Scientist: The binder covers a mostly helical surface, plus a bit of strand, on a bacterial RelE/ParE family toxin from a type II toxin-antitoxin system.

The target sequence is: MSLAIQKAEFFKQDYATRFAWYVDEAGPEVARRFQAVLDKSLNKLATRPDLGRPRHFRNPRLQGLRSLPVERPFNKLLIFYRADTELLHAVRLIHGARDLPRRLAEPPATE

The starting minibinder, 77 residues long, is: DEFKEELRERISQLDFAIDFLVVLVKKFEEFLKEVKKKGKMTEEDKKEYKRFKRIIDVIYKILLTQIKELIKLIKKQ

Folding the sequences together gives this model.
């Protein structure tokens, strides 16, 4: 059984920015694969929400987050999420590891 | 039942692509409003306009493929 997936507005914007980047830098075929692999990764989390690593940030707005890398070859991207008994809440999609508390608190890039 | 599970997966894929298209369309609308306020398109604006059209075309083709796959699944039932 899998949880229903709810995507935060910032998650959708993070995704849109990264998808556009792949269209520009790697072409439409890589962008299509990225969309498919990200969707697969989210459905995997909806089935097994405990797969991600618990994250412990000091910012109260970032409490209760878990993270999981997107599946290969997009595994430099981290899915930040929360889960309850009914829903998987996809919160952010962030590339890289440095300054995660600051980057998580910032609005998505506008490019 | 396998049909119900596959149907759910394809609807998830379609929902995911629609979420992206909505964000893109909103960003495109914002861009067009800014260009209209200026009264003309700069060379950077023309480049950005073409970029929006290219990205929207890619997501449009993804949506078409996903709709075709959904129809195939329904016809097999």
């Amino acid at each position: 059984m899998s949880l229903a997936i709810q995507k935060a507005e910032f998650f959708k914007q993070d995704y849109a920015t990264r998808f556009a980047w792949y269209v520009d830098e790697a072409g439409p075929e890589v962008a299509r694969r990225f969309q498919a692999v990200l969707d697969k990764s989210l459905n995997k989390l909806a089935t097994r929400p405990d797969l991600g690593r618990p994250r412990h940030f000091r910012n109260p707005r970032l409490q209760g987050l878990r993270s999981l890398p997107v599946e290969r070859p997009f595994n430099k991207l981290l899915i930040f999420y929360r889960a309850d008994t009914e829903l998987l809440h996809a919160v952010r999609l962030i590339h890289g590891a440095r300054d995660l508390p600051r980057r998580l608190a910032e609005p998505p890039a506008t490019e | 039942d396998e049909f119900k599970e596959e149907l759910r997966e394809r609807i998830s894929q379609l929902d995911f692509a629609i979420d992206f298209l909505v964000v893109l369309v909103k960003k495109f609308e914002e861009f067009l409003k800014e260009v209209k306020k200026k009264g003309k398109m700069t060379e950077e604006d023309k480049k950005e306009y073409k970029r929006f059209k290219r990205i929207i075309d890619v997501i449009y083709k993804i949506l078409l493929t996903q709709i075709k796959e959904l129809i195939k699944l329904i016809k097999k039932q």

How do they meet?

Colleague: The binder's first helix runs across target Lys7, Lys12, Tyr15 and Asp39, while its second lies over target Phe19, Val23 and Asp24. All structures and effects here are computed, not measured, and come from comparing predicted interfaces. Each variant is made from and judged against the incumbent, the best design so far, and its mutations carry forward only if it takes over.

Scientist: What does tyrosine in place of Asp19 do on the binder's first helix?

Colleague: It gives a large predicted loss. Asp19 forms salt bridges with target Lys7 and Lys12. Tyrosine hydrogen-bonds to target Glu9 and still rests against Lys12, but has no charge to offer. The binder shifts, and its Asp15 also loses a bridge to Lys7, suggesting that these charge pairs help position the helix.

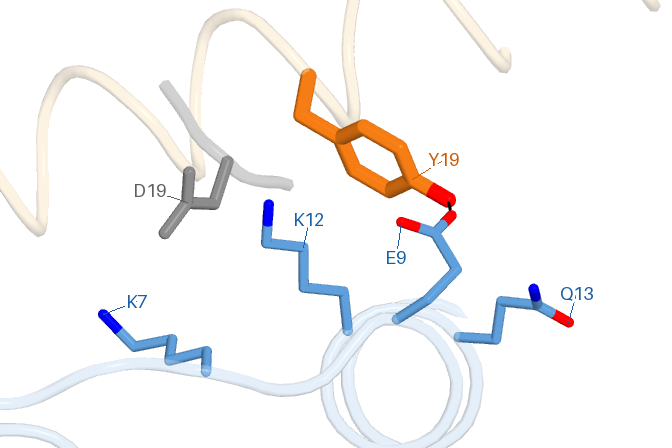
Tyrosine (orange) in place of binder Asp19 (gray), with target Lys7, Glu9 and Lys12 in blue. Each close-up shows one of several predicted models, with close polar atoms joined by dashes; the description keeps to bonds found in a majority of the models.

Scientist: And histidine in place of Phe16, on the same helix?

Colleague: The calculation favors it, so His16 enters the incumbent. Phenylalanine lies among target Lys7, Tyr15, Gln35, Leu38, Asp39 and Leu42. Histidine keeps Asp39 and Leu42, reaches target Ile5 and hydrogen-bonds to Lys7. A smaller ring may fit this partly polar site more comfortably.

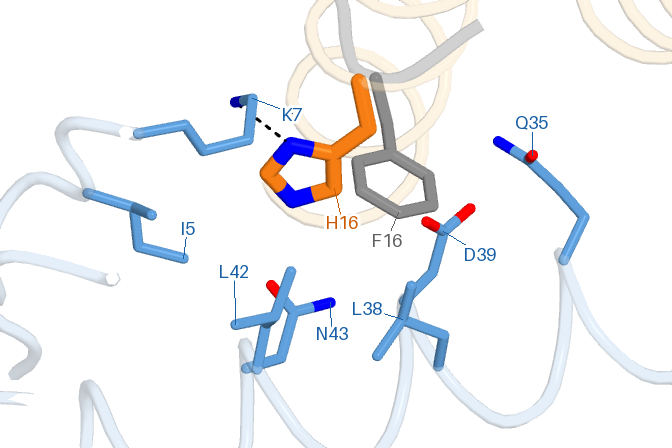
Histidine in place of binder Phe16, with target Ile5, Lys7, Asp39 and Leu42.

Scientist: What about glutamate in place of Asp19?

Colleague: The predicted effect is negative. The incumbent's aspartate bridges to target Lys7, and glutamate adds a bridge to Lys12, but binder Asp15 loses its own pairing with Lys7. The longer side chain may disturb how the acids share that lysine.

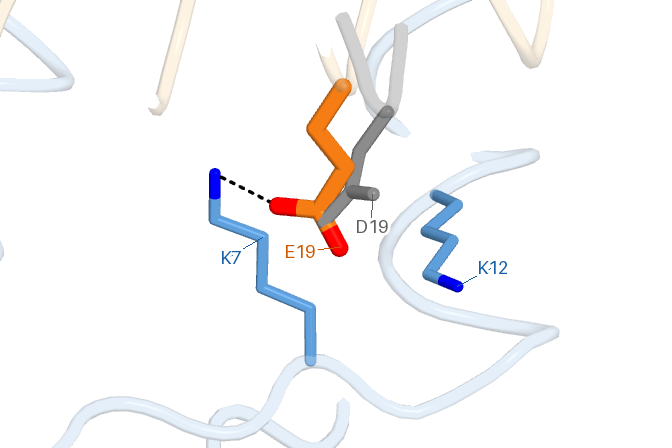
Glutamate in place of binder Asp19, with target Lys7 and Lys12.

Scientist: Suppose we have leucine in place of both Gln13 and Ala17, and lysine in place of Glu44?

Colleague: That variant is expected to reduce affinity. On the first helix, Leu13 touches target Asp39 as glutamine does, and Leu17 leans on target Gln35. Position 44, on the second, makes no lasting contact either way. Binder His16 and Phe20 lose touch with target Leu42 and Leu38 respectively, but no single mutation can be blamed.

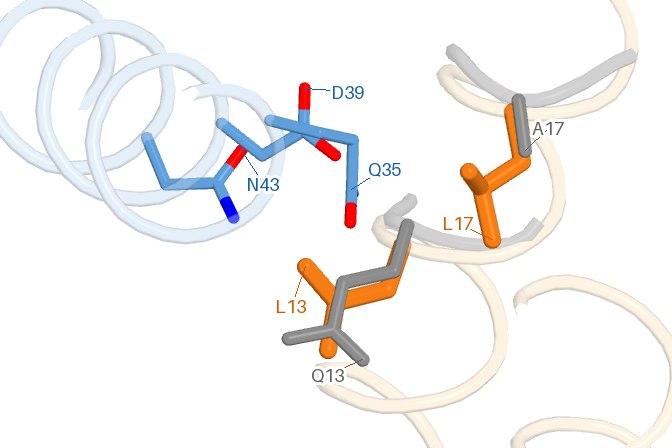
Leucines in place of binder Gln13 and Ala17, with target Gln35 and Asp39.

Scientist: How about proline in place of Asp15, serine in place of Asp19 and isoleucine in place of Val23?

Colleague: Together they are disfavored by the calculation. The salt bridges to target Lys7 give way to a serine hydrogen bond, and Ile23 keeps target Lys12 but loses target Gln13. The missing charges may matter, and proline could also strain the first helix.

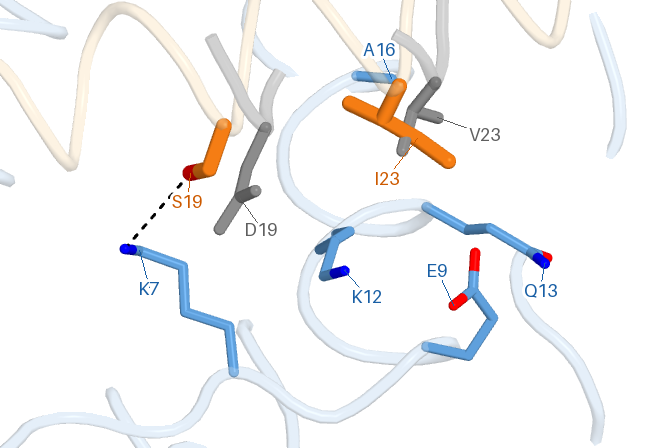
Isoleucine and serine in place of binder Val23 and Asp19, with target Lys7, Lys12 and Gln13.

Scientist: On the second helix, what does glutamate in place of Arg51 do?

Colleague: Affinity is expected to fall sharply. Arginine forms a salt bridge with target Asp24, whereas glutamate puts a negative charge beside that acid, probably turning attraction into repulsion.

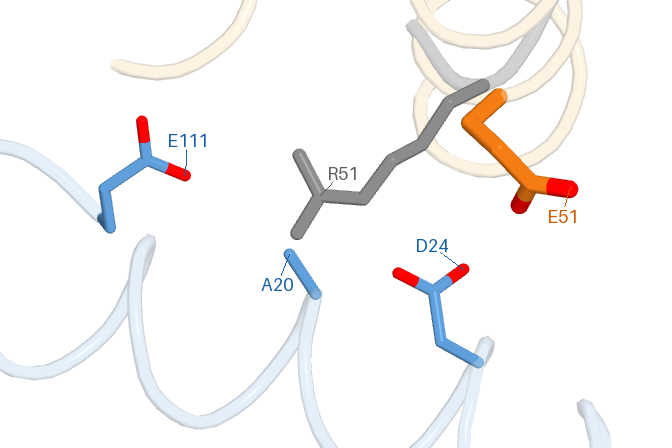
Glutamate in place of binder Arg51, with target Ala20 and Asp24.

Scientist: And histidine in place of Ile62, farther along that helix?

Colleague: That is a predicted loss. Isoleucine sits against target Phe19, Arg32 and Gln35. Histidine retains Arg32 and Gln35 but leaves Phe19, so the nonpolar contact with that ring seems useful.

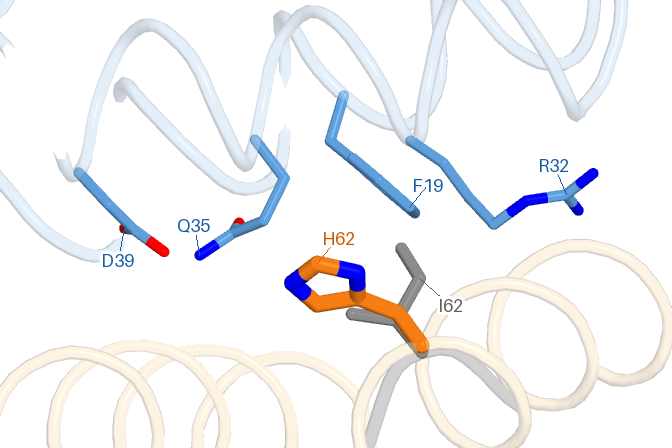
Histidine in place of binder Ile62, with target Phe19, Arg32 and Gln35.

Scientist: What happens with tryptophan in place of Val58?

Colleague: The calculation strongly disfavors it. Valine, a turn before Ile62, nestles among target Phe19, Val23 and Pro28. Tryptophan loses Val23 despite its size, and binder Phe20 parts from target Leu38. The ring is probably too bulky for this spot.

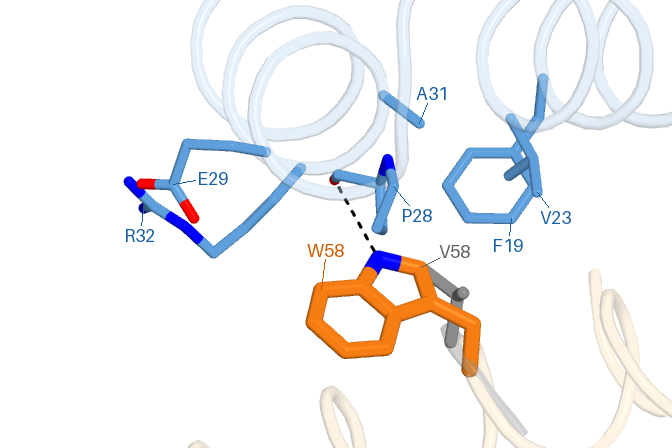
Tryptophan in place of binder Val58, with target Phe19, Val23 and Pro28.

Scientist: Back on the first helix, what about histidine in place of Phe20?

Colleague: Its predicted effect is negative. Phenylalanine contacts target Lys7, Phe11, Lys12, Tyr15, Gln35 and Leu38. Histidine settles against target Tyr15, Ala16 and Phe19 and hydrogen-bonds to Gln35. That bond may not repay the cost of placing a polar ring among largely nonpolar neighbors.

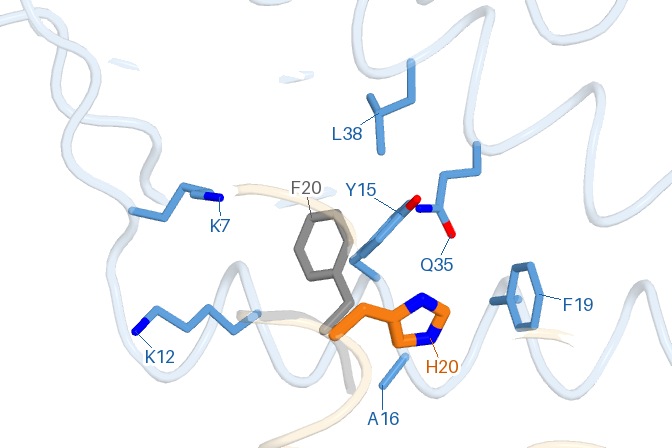
Histidine in place of binder Phe20, with target Tyr15, Ala16, Phe19 and Gln35.

Scientist: How does arginine in place of Ala17 fare?

Colleague: It is expected to reduce affinity. Alanine only grazes target Gln35, while arginine hydrogen-bonds to it and forms a salt bridge with target Asp39. However, binder Gln13 loses Asp39 and binder His16 loses target Leu42, so the new bonds may come at the neighbors' expense.

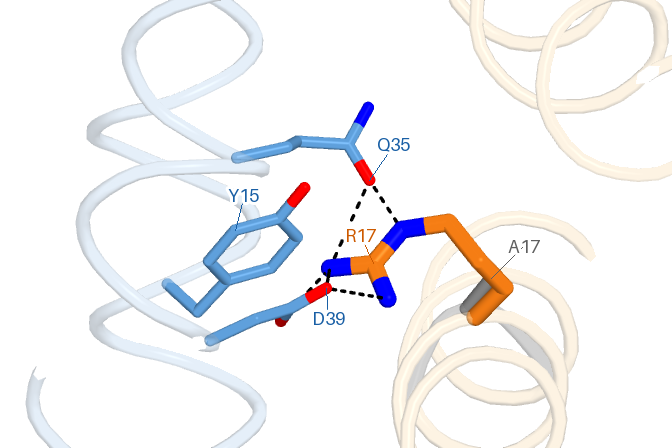
Arginine in place of binder Ala17, with target Gln35 and Asp39.

Scientist: And glycine in place of His16?

Colleague: The calculation disfavors that mutation. Histidine's hydrogen bond to target Lys7 disappears, along with its contacts to target Ile5, Asp39 and Leu42. Glycine probably leaves the site underfilled, and it also tends to destabilize helices.

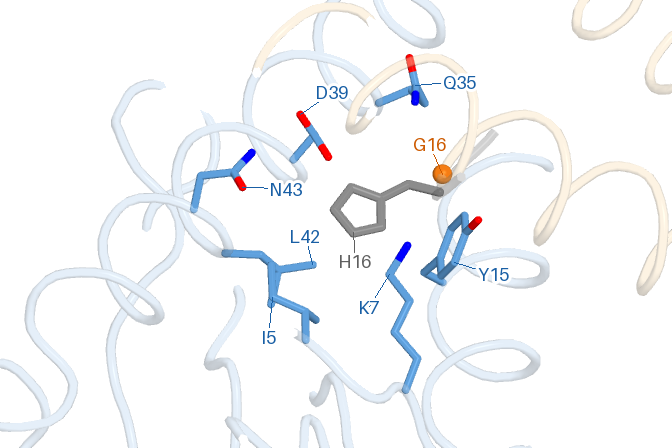
Glycine in place of binder His16, with target Ile5, Lys7, Asp39 and Leu42.

Scientist: What does phenylalanine in place of Ile62 do?

Colleague: It brings a large predicted loss. Like histidine, it keeps target Arg32 and Gln35 but loses Phe19. Being hydrophobic is apparently not enough without a suitable shape, though the contacts do not explain why this loss is greater.

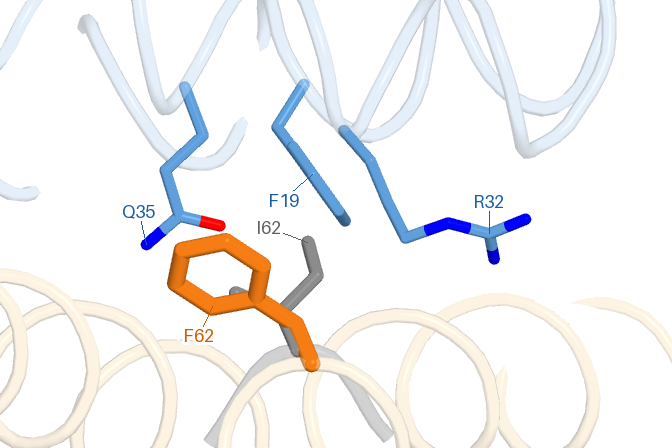
Phenylalanine in place of binder Ile62, with target Phe19, Arg32 and Gln35.

Scientist: What about leucine in place of Phe20?

Colleague: This is a predicted gain, and Leu20 joins His16 in the incumbent. Leucine keeps target Tyr15 and trades the ring's other contacts for target Ala16 and Phe19. Binder Asp19 regains its bridge to target Lys12, and His16 hydrogen-bonds to target Asn43. Histidine at position 20 reaches the same patch, so leucine's nonpolar character plausibly makes the difference.

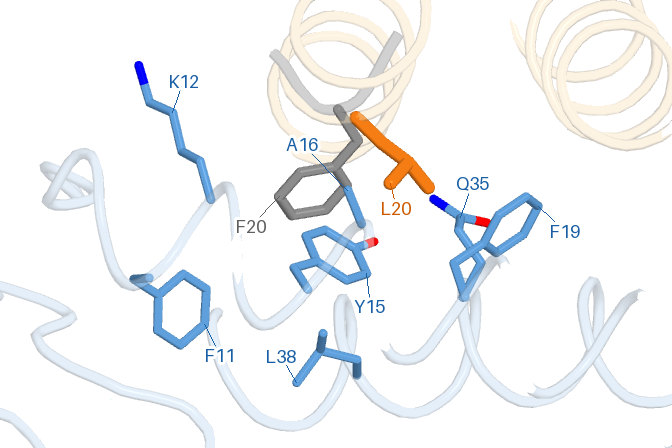
Leucine in place of binder Phe20, with target Tyr15, Ala16 and Phe19.

Scientist: And leucine in place of Ala17, by itself?

Colleague: The prediction is essentially unchanged, so alanine stays. Leucine makes fuller contact with target Gln35, but binder Ile62 loses that residue and binder Leu24 loses target Phe19. These changes may cancel.

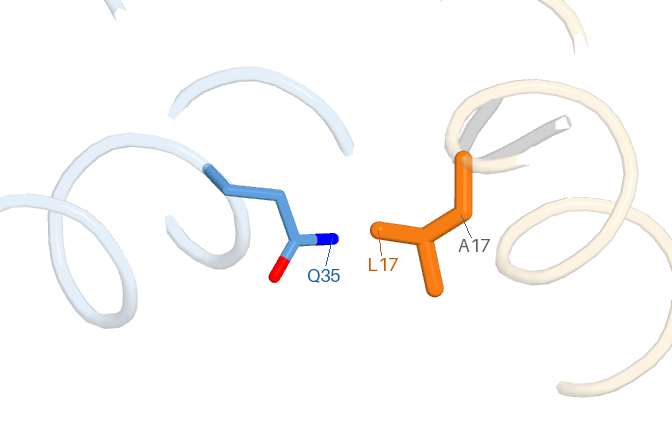
Leucine in place of binder Ala17, with target Gln35.

Scientist: How does tyrosine in place of Ile59 fare on the second helix?

Colleague: The predicted effect is strongly negative. Either side chain touches target Phe19, but with tyrosine, binder Leu24 loses that ring and binder His16 loses its bond to target Asn43. Crowding is possible, although the contacts hardly account for so large an effect.

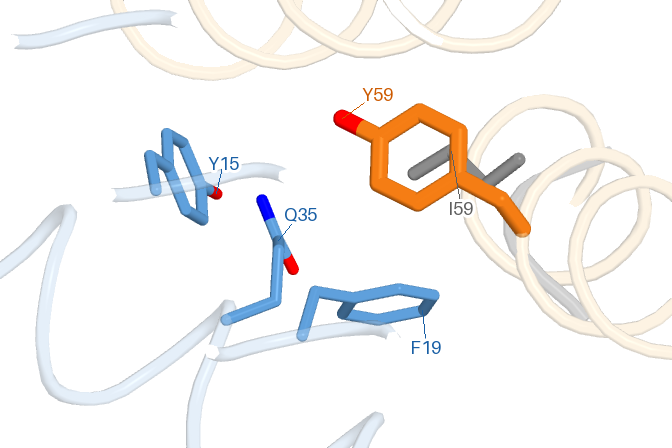
Tyrosine in place of binder Ile59, with target Tyr15, Phe19 and Gln35.

Scientist: What of tyrosine in place of Asp15, valine in place of Leu20 and tryptophan in place of Ile55?

Colleague: The calculation finds little difference, and the incumbent stands. Position 15 gives up its bridge to target Lys7, while valine keeps leucine's partners. On the second helix, Trp55 loses target Phe19 but hydrogen-bonds to target Asp24. Gains could be masking losses, so none is shown to be neutral alone.

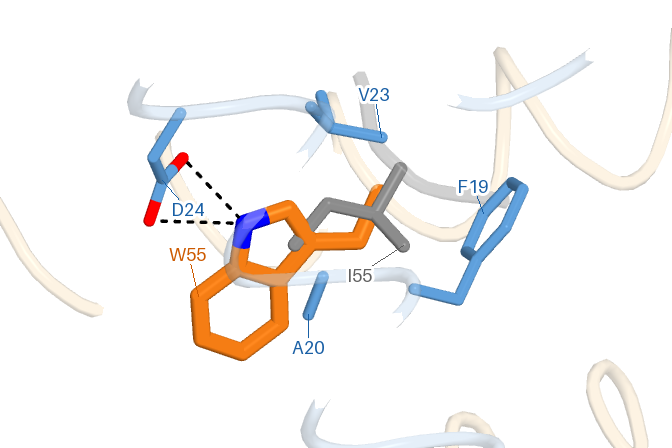
Tryptophan in place of binder Ile55, with target Phe19, Ala20, Val23 and Asp24.

Scientist: And aspartate in place of Ile62?

Colleague: Affinity is expected to drop. Aspartate touches target Arg32 without forming a salt bridge and hydrogen-bonds to target Gln35. It also gives up target Phe19, as histidine and phenylalanine do here, which again points to that contact.

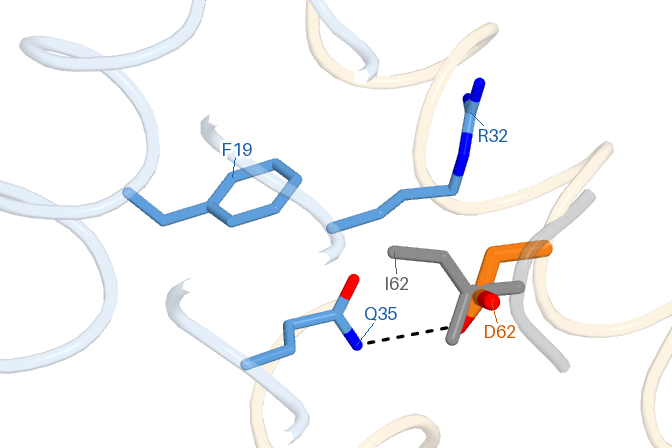
Aspartate in place of binder Ile62, with target Phe19, Arg32 and Gln35.

Scientist: What happens with methionine in place of His16, arginine in place of Lys27 and lysine in place of Glu48?

Colleague: The combination is expected to enhance affinity and becomes the incumbent. Methionine gives up histidine's hydrogen bonds to target Lys7 and Asn43, but adds contacts with target Tyr15, Gln35 and Leu38, plus a backbone hydrogen bond to Tyr15. Lys27, on the first helix, has no stable partner, whereas arginine hydrogen-bonds to target Gln13 and Thr17 and to the backbone of Gln13 and Thr110. Position 48, on the second helix, makes no lasting contact. Methionine's flexibility and arginine's reach are both plausible contributors, but neither is tested alone.

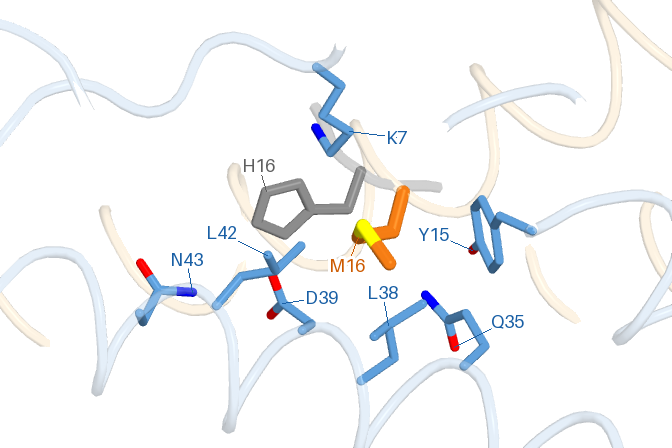
Methionine in place of binder His16, with target Lys7, Tyr15, Leu38 and Leu42.

Scientist: Which design comes out best overall?

Colleague: That one, which the calculation strongly favors over the start. It carries Met16, Leu20, Arg27 and Lys48, and reads: DEFKEELRERISQLDMAIDLLVVLVKRFEEFLKEVKKKGKMTEEDKKKYKRFKRIIDVIYKILLTQIKELIKLIKKQ

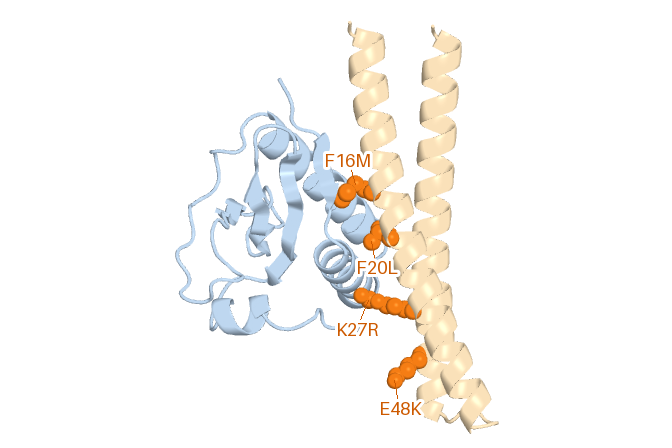
The final complex, with the target pale blue, the binder pale orange and side chains that differ from the start as orange spheres.

Scientist: So what does this target want from a binder?

Colleague: The predictions favor aliphatic side chains around target Phe19, supplied by binder Leu20, Ile55, Val58, Ile59 and Ile62. At the edges they favor complementary charges: binder Asp19, supported by Asp15, facing the target's lysines, and binder Arg51 facing target Asp24. Binder position 16 appears to need a side chain that fills its site, with histidine preferred to phenylalanine, and methionine doing well in the company of Arg27 and Lys48.

They argue against aromatic rings at binder positions 58, 59 and 62, polar replacements at 20 and 62, glycine at 16, lengthening or removing the acid at 19, and reversing the charge at 51. Extra contacts from position 17 bring no predicted benefit, so alanine is enough there.